Our target is an M67 family metallopeptidase from unclassified Euryarchaeota, possibly just one domain of it: MKEEPERDREASRPGDATSVQITKSVVEAIKRHGRETYPDEGCGFLLGPDATPRRIDEFRAARNIEAEDRDMRYRVDPAETLGLTKELSGSGREILGFYHSHPDHPARPSVTDLDRGFTWYTYVIVAVEKGRPVDLRAWSLDDRDGRRTFREVEIELV

We start from this 66-residue minibinder: SLEELRRMFEKYSAEYTIYLMAKEDYLKAVSSGSSSGSTFTEEDAEDREEIFKKLKKLIKLMKILQ

Predicted starting complex, target first:
Amino acid sequence: MKEEPERDREASRPGDATSVQITKSVVEAIKRHGRETYPDEGCGFLLGPDATPRRIDEFRAARNIEAEDRDMRYRVDPAETLGLTKELSGSGREILGFYHSHPDHPARPSVTDLDRGFTWYTYVIVAVEKGRPVDLRAWSLDDRDGRRTFREVEIELV
Amino acid sequence: SLEELRRMFEKYSAEYTIYLMAKEDYLKAVSSGSSSGSTFTEEDAEDREEIFKKLKKLIKLMKILQ
Repeated sequence: MKEEPERDREASRPGDATSVQITKSVVEAIKRHGRETYPDEGCGFLLGPDATPRRIDEFRAARNIEAEDRDMRYRVDPAETLGLTKELSGSGREILGFYHSHPDHPARPSVTDLDRGFTWYTYVIVAVEKGRPVDLRAWSLDDRDGRRTFREVEIELV
Repeated sequence: SLEELRRMFEKYSAEYTIYLMAKEDYLKAVSSGSSSGSTFTEEDAEDREEIFKKLKKLIKLMKILQ
């Protein structure tokens, strides 16, 4: 995962299949949350309708339940995720992804993020340097080549 | 289409894994006597069968389309 120069070149390609729409209000909410949880990793749910391209229009904060190293790791309570999935059942809205913050680290997935990720969700990572959100990127996990890799997804601000 | 079925399979597989994680956390908390704050309930375990049924149906449909 580290040292992926070909991935950087591919990330600059136009790719409508690799884009996600995120509302301005959600971007501001996750930046605010990342600032408020610094120096811990903040996390939360990204919601919207099941549509293509994917459109994220709602944010719900989650507790980081990681017992140790909360500034370097996060864990959303899986019971909270399950409960929200039940709440949304039949509504036409879904959990489309997750946000988490990287206090004092780049907005790129870690090895732990790779190990814990799922292919269906969009992952939005905000870098919070010294308490300030300075970068925000979206990622999708791909494992179809028998190898798990995150690919950057272009954010279309709506 | 087969791609749409694969997307749905990825979705429900993730949901099933998350259910298993919630069940594991619940069982660990019960065995250690520290179940405070858990939102997982015994009734959530019944929802597992529904997710599993969806996964089985998707696998069957994907085999038909191949």

On the target, the site includes a helix bearing Pro78, Ala79, Thr81, Leu82 and Lys86, and a loop bearing Phe118, Thr119, Trp120 and Tyr121. Nearby are the charged Arg54, Arg75, Asp77 and Glu94. The binder lays its first helix across this surface, while its second reaches Leu82 and Lys86. Every structure and outcome here comes from computation, and none from measured binding.

## Trial 1: Positions 16 and 17

We mutate Tyr16 to Phe and Thr17 to Lys in the first helix, and the pair is predicted to be harmless. Position 16 has no lasting contact with the target either way. Lys17 rests on the target's Phe118 as threonine did, plausibly using the hydrocarbon part of its side chain. We keep the starting design.

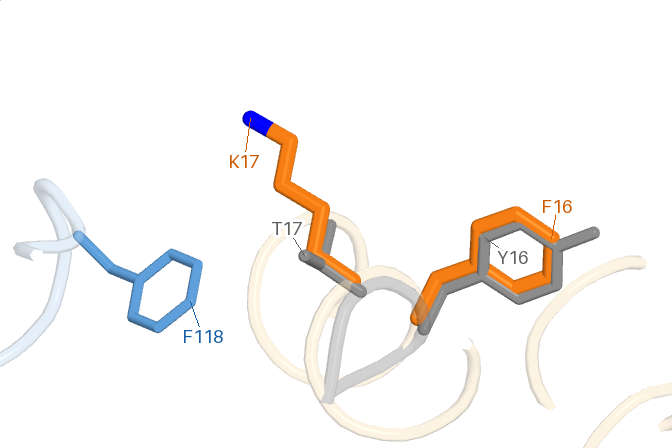
Thr17 to Lys and Tyr16 to Phe near the target's Phe118, with old side chains gray, new ones orange and target residues blue. Here and below, any dashes link polar atoms that lie close in one sampled model; the text goes by what most predictions agree on, which may be fewer bonds.

## Trial 2: Positions 21 and 39

Changing Met21 to Glu and Thr39 to Ser leaves the modelled interface about as good as before. Glutamate still lies against the target's Pro78, so that contact does not seem to require methionine. Position 39, in the binder's loop, only grazes the target. Neither mutation is kept.

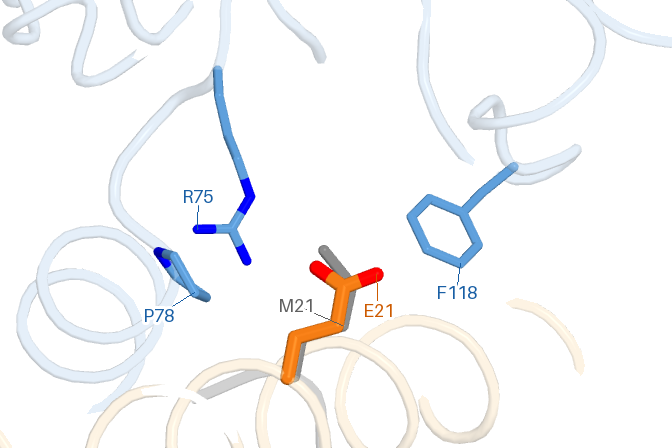
Met21 to Glu, with the target's Arg75, Pro78 and Phe118.

## Trial 3: Position 15

Glu15 to Gln, on its own, has a neutral predicted effect. Both side chains merely brush the target around Thr85 and Tyr121, so removing the charge probably matters little here. We stay with the starting design.

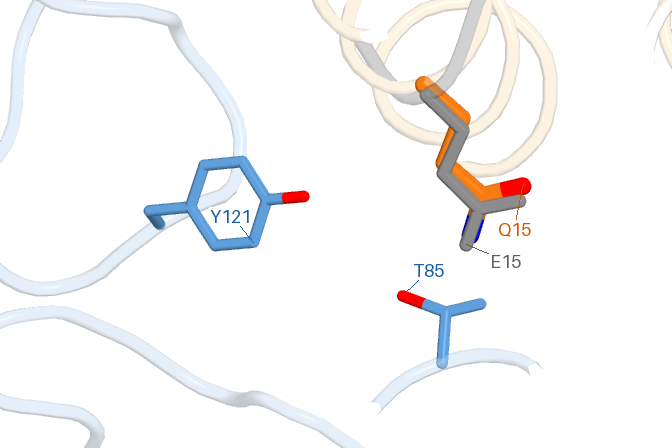
Glu15 to Gln beside the target's Thr85 and Tyr121.

## Trial 4: Positions 27 and 39

With Leu27 to Glu and Thr39 to Ser, the modelled interaction is essentially unchanged. Position 27, in the first helix, has no consistent partner on the target, and position 39 still just skims the target's Ala79. We set both mutations aside.

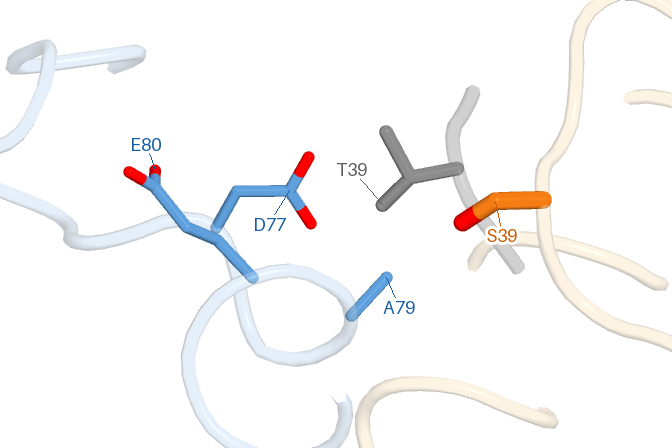
Thr39 to Ser near the target's Asp77, Ala79 and Glu80.

## Trial 5: Positions 7 and 11

Next come Arg7 to Gln and Lys11 to Pro, and the predicted effect is strongly negative. In the starting design, Arg7 hydrogen-bonds to the backbone of the target's Trp120, while Lys11 lies against that tryptophan and forms a salt bridge with the target's Glu94. The variant cannot be placed reliably, and this trial alone cannot separate the two mutations. We drop it.

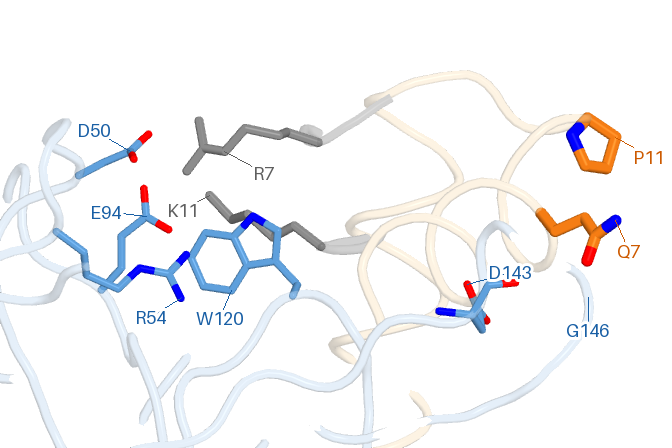
Arg7 to Gln and Lys11 to Pro, overlaid on the earlier pose, with target residues including Arg54, Glu94 and Trp120.

## Trial 6: Position 11

Lys11 to Pro alone is predicted to be very harmful. Again no dependable pose emerges, so this mutation is enough to account for the previous result. Proline cannot form the salt bridge, and it lacks the backbone NH that a helix uses for hydrogen bonding. Either could be responsible. Lysine stays.

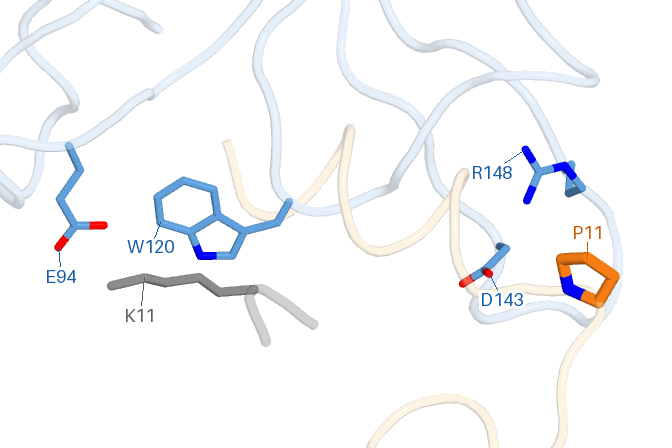
Lys11 to Pro, overlaid on the earlier pose, with the target's Glu94, Trp120, Asp143 and Arg148.

## Trial 7: Positions 19 and 21

We change Tyr19 to His and Met21 to Gln, and the modelled interface improves. Tyrosine only grazed the target's Leu82, but histidine settles against it, as the binder's Ile18 now does too. Gln21 preserves the contact with the target's Pro78. Better coverage of the leucine may outweigh the packing lost elsewhere, including Ile18 against the target's Tyr121, though we cannot credit either mutation alone. This becomes the best design so far.

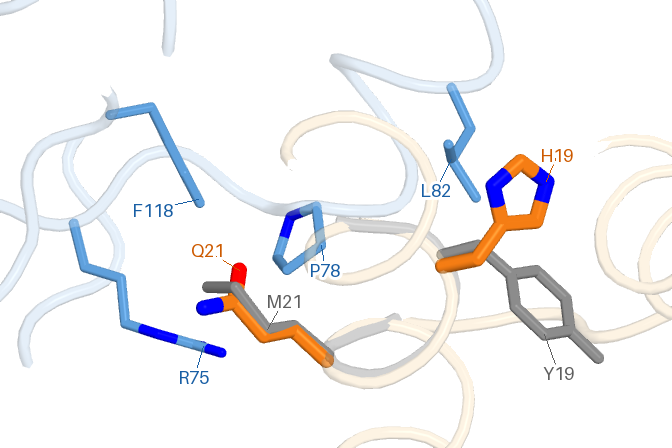
Met21 to Gln and Tyr19 to His, with the target's Arg75, Pro78, Leu82 and Phe118.

## Trial 8: Positions 14 and 43

Ala14 to Pro with Glu43 to Gly is predicted to bind far more weakly than the best design so far. Ala14 had nestled against the target's Phe118 and Tyr121, while Glu43, in the second helix, hardly reached the target's Lys86. The variant has no trustworthy pose. Proline and glycine both tend to destabilize helices, so either may contribute, and we keep neither.

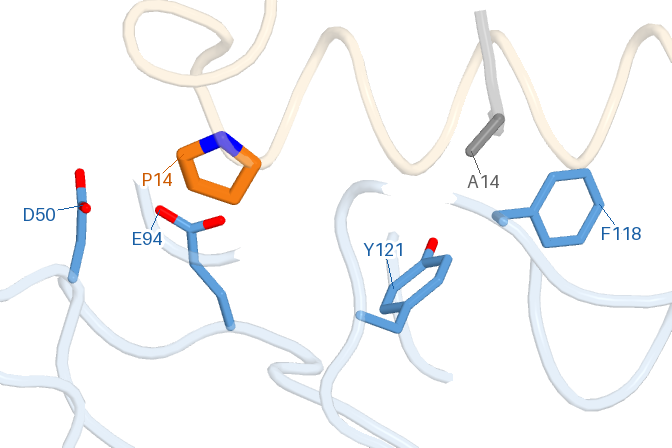
Ala14 to Pro, overlaid on the earlier pose, with the target's Asp50, Glu94, Phe118 and Tyr121.

## Trial 9: Position 14

With Ala14 to Asp alone, the modelled interface deteriorates sharply. No reliable pose remains to inspect. The likely trouble is that a larger, charged group replaces a methyl against the target's Phe118 and Tyr121, where it would have to shed water. We retain alanine.

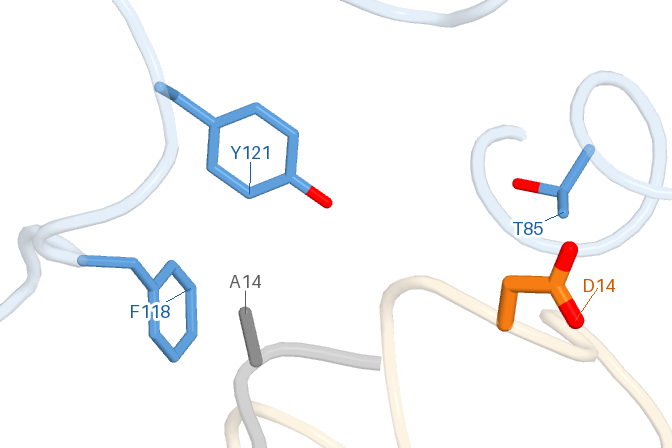
Ala14 to Asp, overlaid on the earlier pose, with the target's Thr85, Phe118 and Tyr121.

## Trial 10: Position 23

Lys23 to Glu is predicted to be helpful. Neither side chain at this first-helix position holds a contact with the target, although the neighboring Ala22 now leans on the target's Leu82. The charge reversal may act indirectly, but the contacts do not establish how. Glu23 joins His19 and Gln21 in the best design so far.

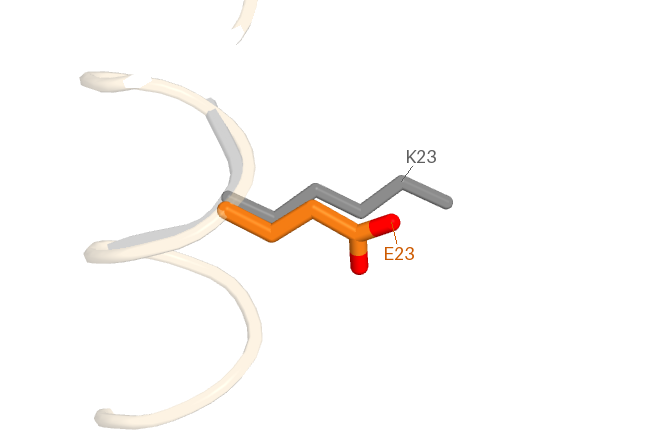
Lys23 to Glu, with no target residue near enough to draw.

## Trial 11: Positions 25 and 44

When we mutate Asp25 to Ser and Asp44 to Asn, the modelled interaction gets much weaker. Asp25, in the first helix, had a salt bridge with the target's Arg75. Asp44, in the second, paired with the target's Lys86 and lay against Leu82. Their neutral replacements scarcely reach the target. The binder's Asp47 picks up a bridge to Lys86, apparently without making up the loss. Both aspartates stay, though their separate contributions are unknown.

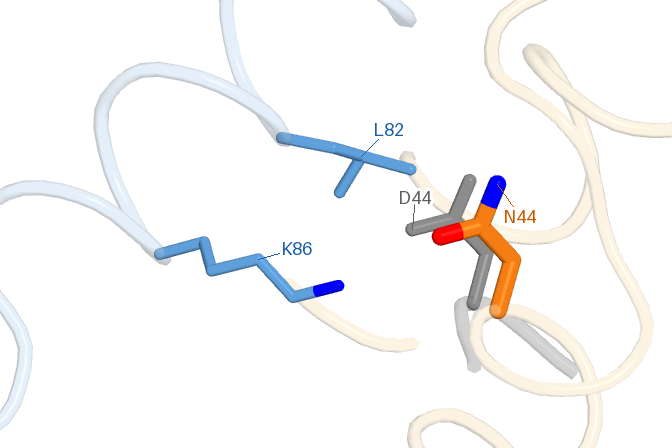
Asp44 to Asn beside the target's Leu82 and Lys86.

## Trial 12: Positions 17 and 22

For Thr17 to Gly with Ala22 to Lys, the predicted effect is severely negative. Thr17 had rested on the target's Phe118, and Ala22 on its Pro78 and Leu82, but the variant has no convincing pose. Glycine removes a side chain and may loosen the helix, while lysine may crowd a close, nonpolar contact. We discard both.

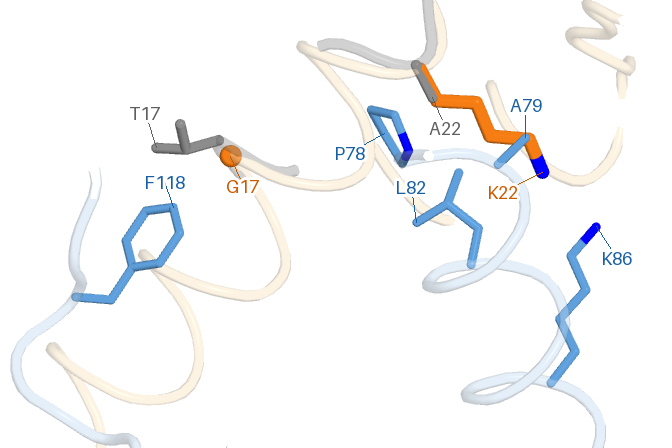
Ala22 to Lys and Thr17 to Gly, overlaid on the earlier pose, with target residues including Pro78, Leu82 and Phe118.

## Trial 13: Positions 14 and 22

The variant with Ala14 to Tyr and Ala22 to Asn is predicted to bind more weakly. Tyr14 keeps alanine's partners and also reaches the target's Phe98, while Asn22 adds a hydrogen bond to the backbone of the target's Ala79. Yet the binder's Thr17 and Ile18 lose the target's Phe118, and Glu10 stops packing against its Trp120. The larger side chains may win contacts at their neighbors' expense. We keep the alanines.

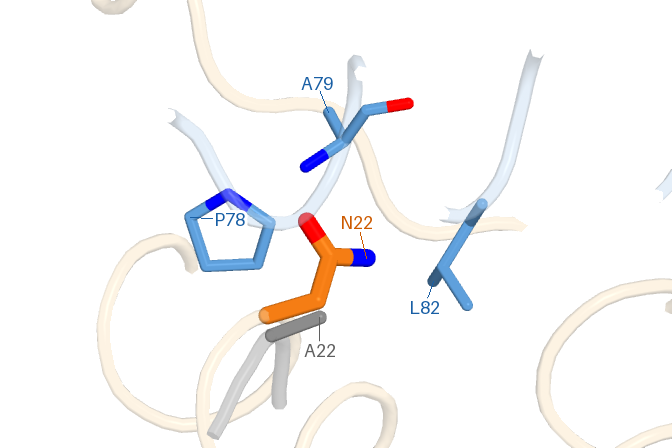
Ala22 to Asn with the target's Pro78, Ala79 and Leu82.

## Trial 14: Positions 7 and 19

Arg7 to Lys together with His19 to Phe is predicted to be harmful. In the best design so far, Arg7 lies against the target's Pro14 and Trp120, whereas lysine only brushes the tryptophan. Phe19 meets the target's Leu82 just as histidine did. Losing arginine's broad, flat end is a plausible cause, but neither mutation is tested alone. Neither is adopted.

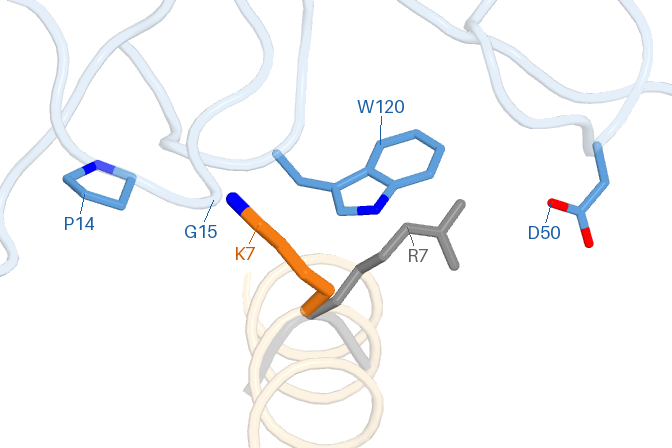
Arg7 to Lys near the target's Pro14, Gly15, Asp50 and Trp120.

## Trial 15: Positions 17 and 25

We try Thr17 to Ile and Asp25 to Gln, and the modelled interface deteriorates. Ile17 maintains the contact with the target's Phe118. Gln25 touches the target's Pro78 and hydrogen-bonds to Asp77, relieving a clash of like charges, but it gives up the salt bridge to Arg75. Together with trial 11, this suggests that the bridge is worth the nearby repulsion. We leave both mutations behind.

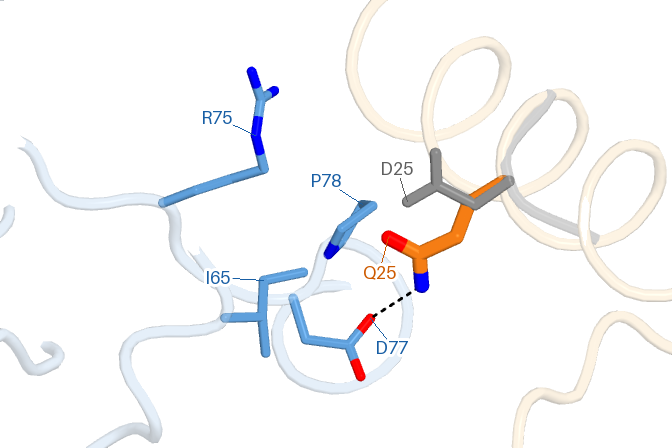
Asp25 to Gln with the target's Ile65, Arg75, Asp77 and Pro78.

## Trial 16: Positions 15 and 48

With Glu15 to Gln and Arg48 to Met, the design is predicted to bind more tightly. Position 15 still only grazes the target's Tyr121, and position 48, in the second helix, has no persistent target contact before or after. The binder's Ile18 does regain its packing against Tyr121. Gln15 was neutral in trial 3, but on a different background, so we cannot simply credit Met48. Both enter the best design so far.

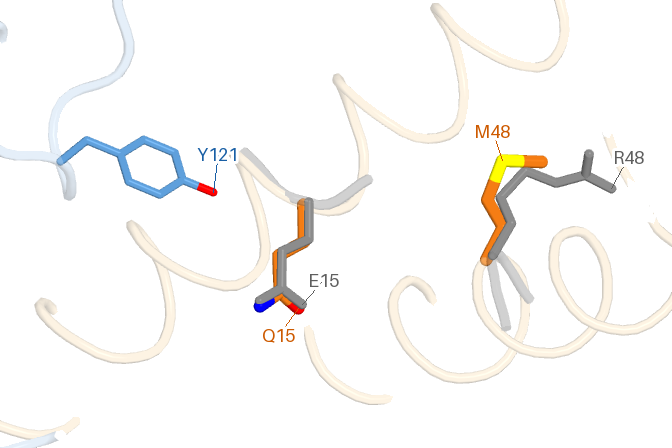
Glu15 to Gln and Arg48 to Met, with the target's Tyr121.

## Trial 17: Positions 14 and 40

Ala14 to Ile and Phe40 to Tyr make the modelled interaction much weaker. Ile14 still meets the target's Phe118 and Tyr121, and Tyr40, in the binder's loop, still meets Leu82. However, the binder's Ile18 loses Tyr121 and its Asp44 loses its packing on Leu82. The branched isoleucine may wedge the surfaces apart, though tyrosine's hydroxyl could also contribute. We keep neither.

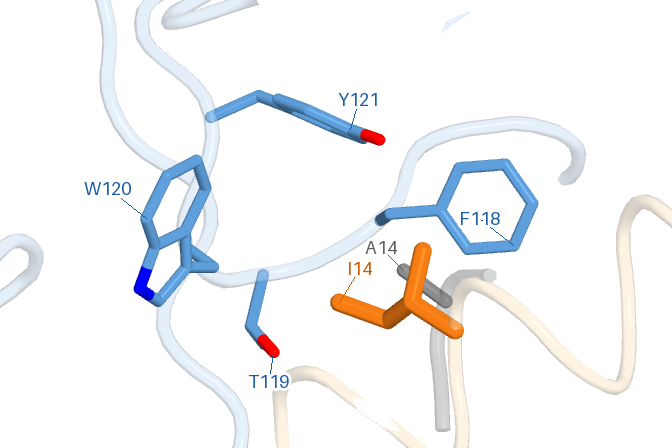
Ala14 to Ile with the target's Phe118, Thr119, Trp120 and Tyr121.

## What this target wants

The best design overall comes from trial 16: SLEELRRMFEKYSAQYTIHLQAEEDYLKAVSSGSSSGSTFTEEDAEDMEEIFKKLKKLIKLMKILQ

It carries Glu15 to Gln, Tyr19 to His, Met21 to Gln, Lys23 to Glu and Arg48 to Met. Its interface is modelled with confidence, and it is predicted to bind much more tightly than the starting design.

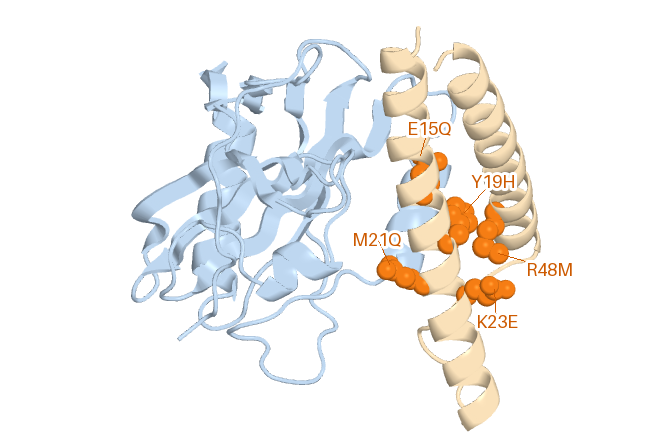
The final complex, with the target pale blue, the binder pale orange and the changed side chains as orange spheres.

The predictions favor an unbroken first helix lying close against the target's nonpolar patches. At binder position 14, they favor a small alanine against the target's Phe118 and Tyr121, since every variant replacing it fares worse. Alanine also appears to suit position 22, although it is only ever replaced in paired mutations. Between them, the hydrophobic Ile18, itself never varied, spans the target's Pro78, Thr81, Phe118 and Tyr121. The binder's His19 and Phe40 cover the target's Leu82, while positions 17 and 21 can keep their packing even with long polar side chains.

Around this center, the predictions favor complementary charges: the binder's Lys11 for the target's Glu94, Asp25 for Arg75, and Asp44 for Lys86. They also favor glutamate at binder position 23 and, more tentatively, arginine at 7 and the pairing of Gln15 with Met48. They argue against proline in the first helix, charge or bulk at position 14, neutralizing the salt-bridging aspartates, and gaining new contacts at the cost of existing packing.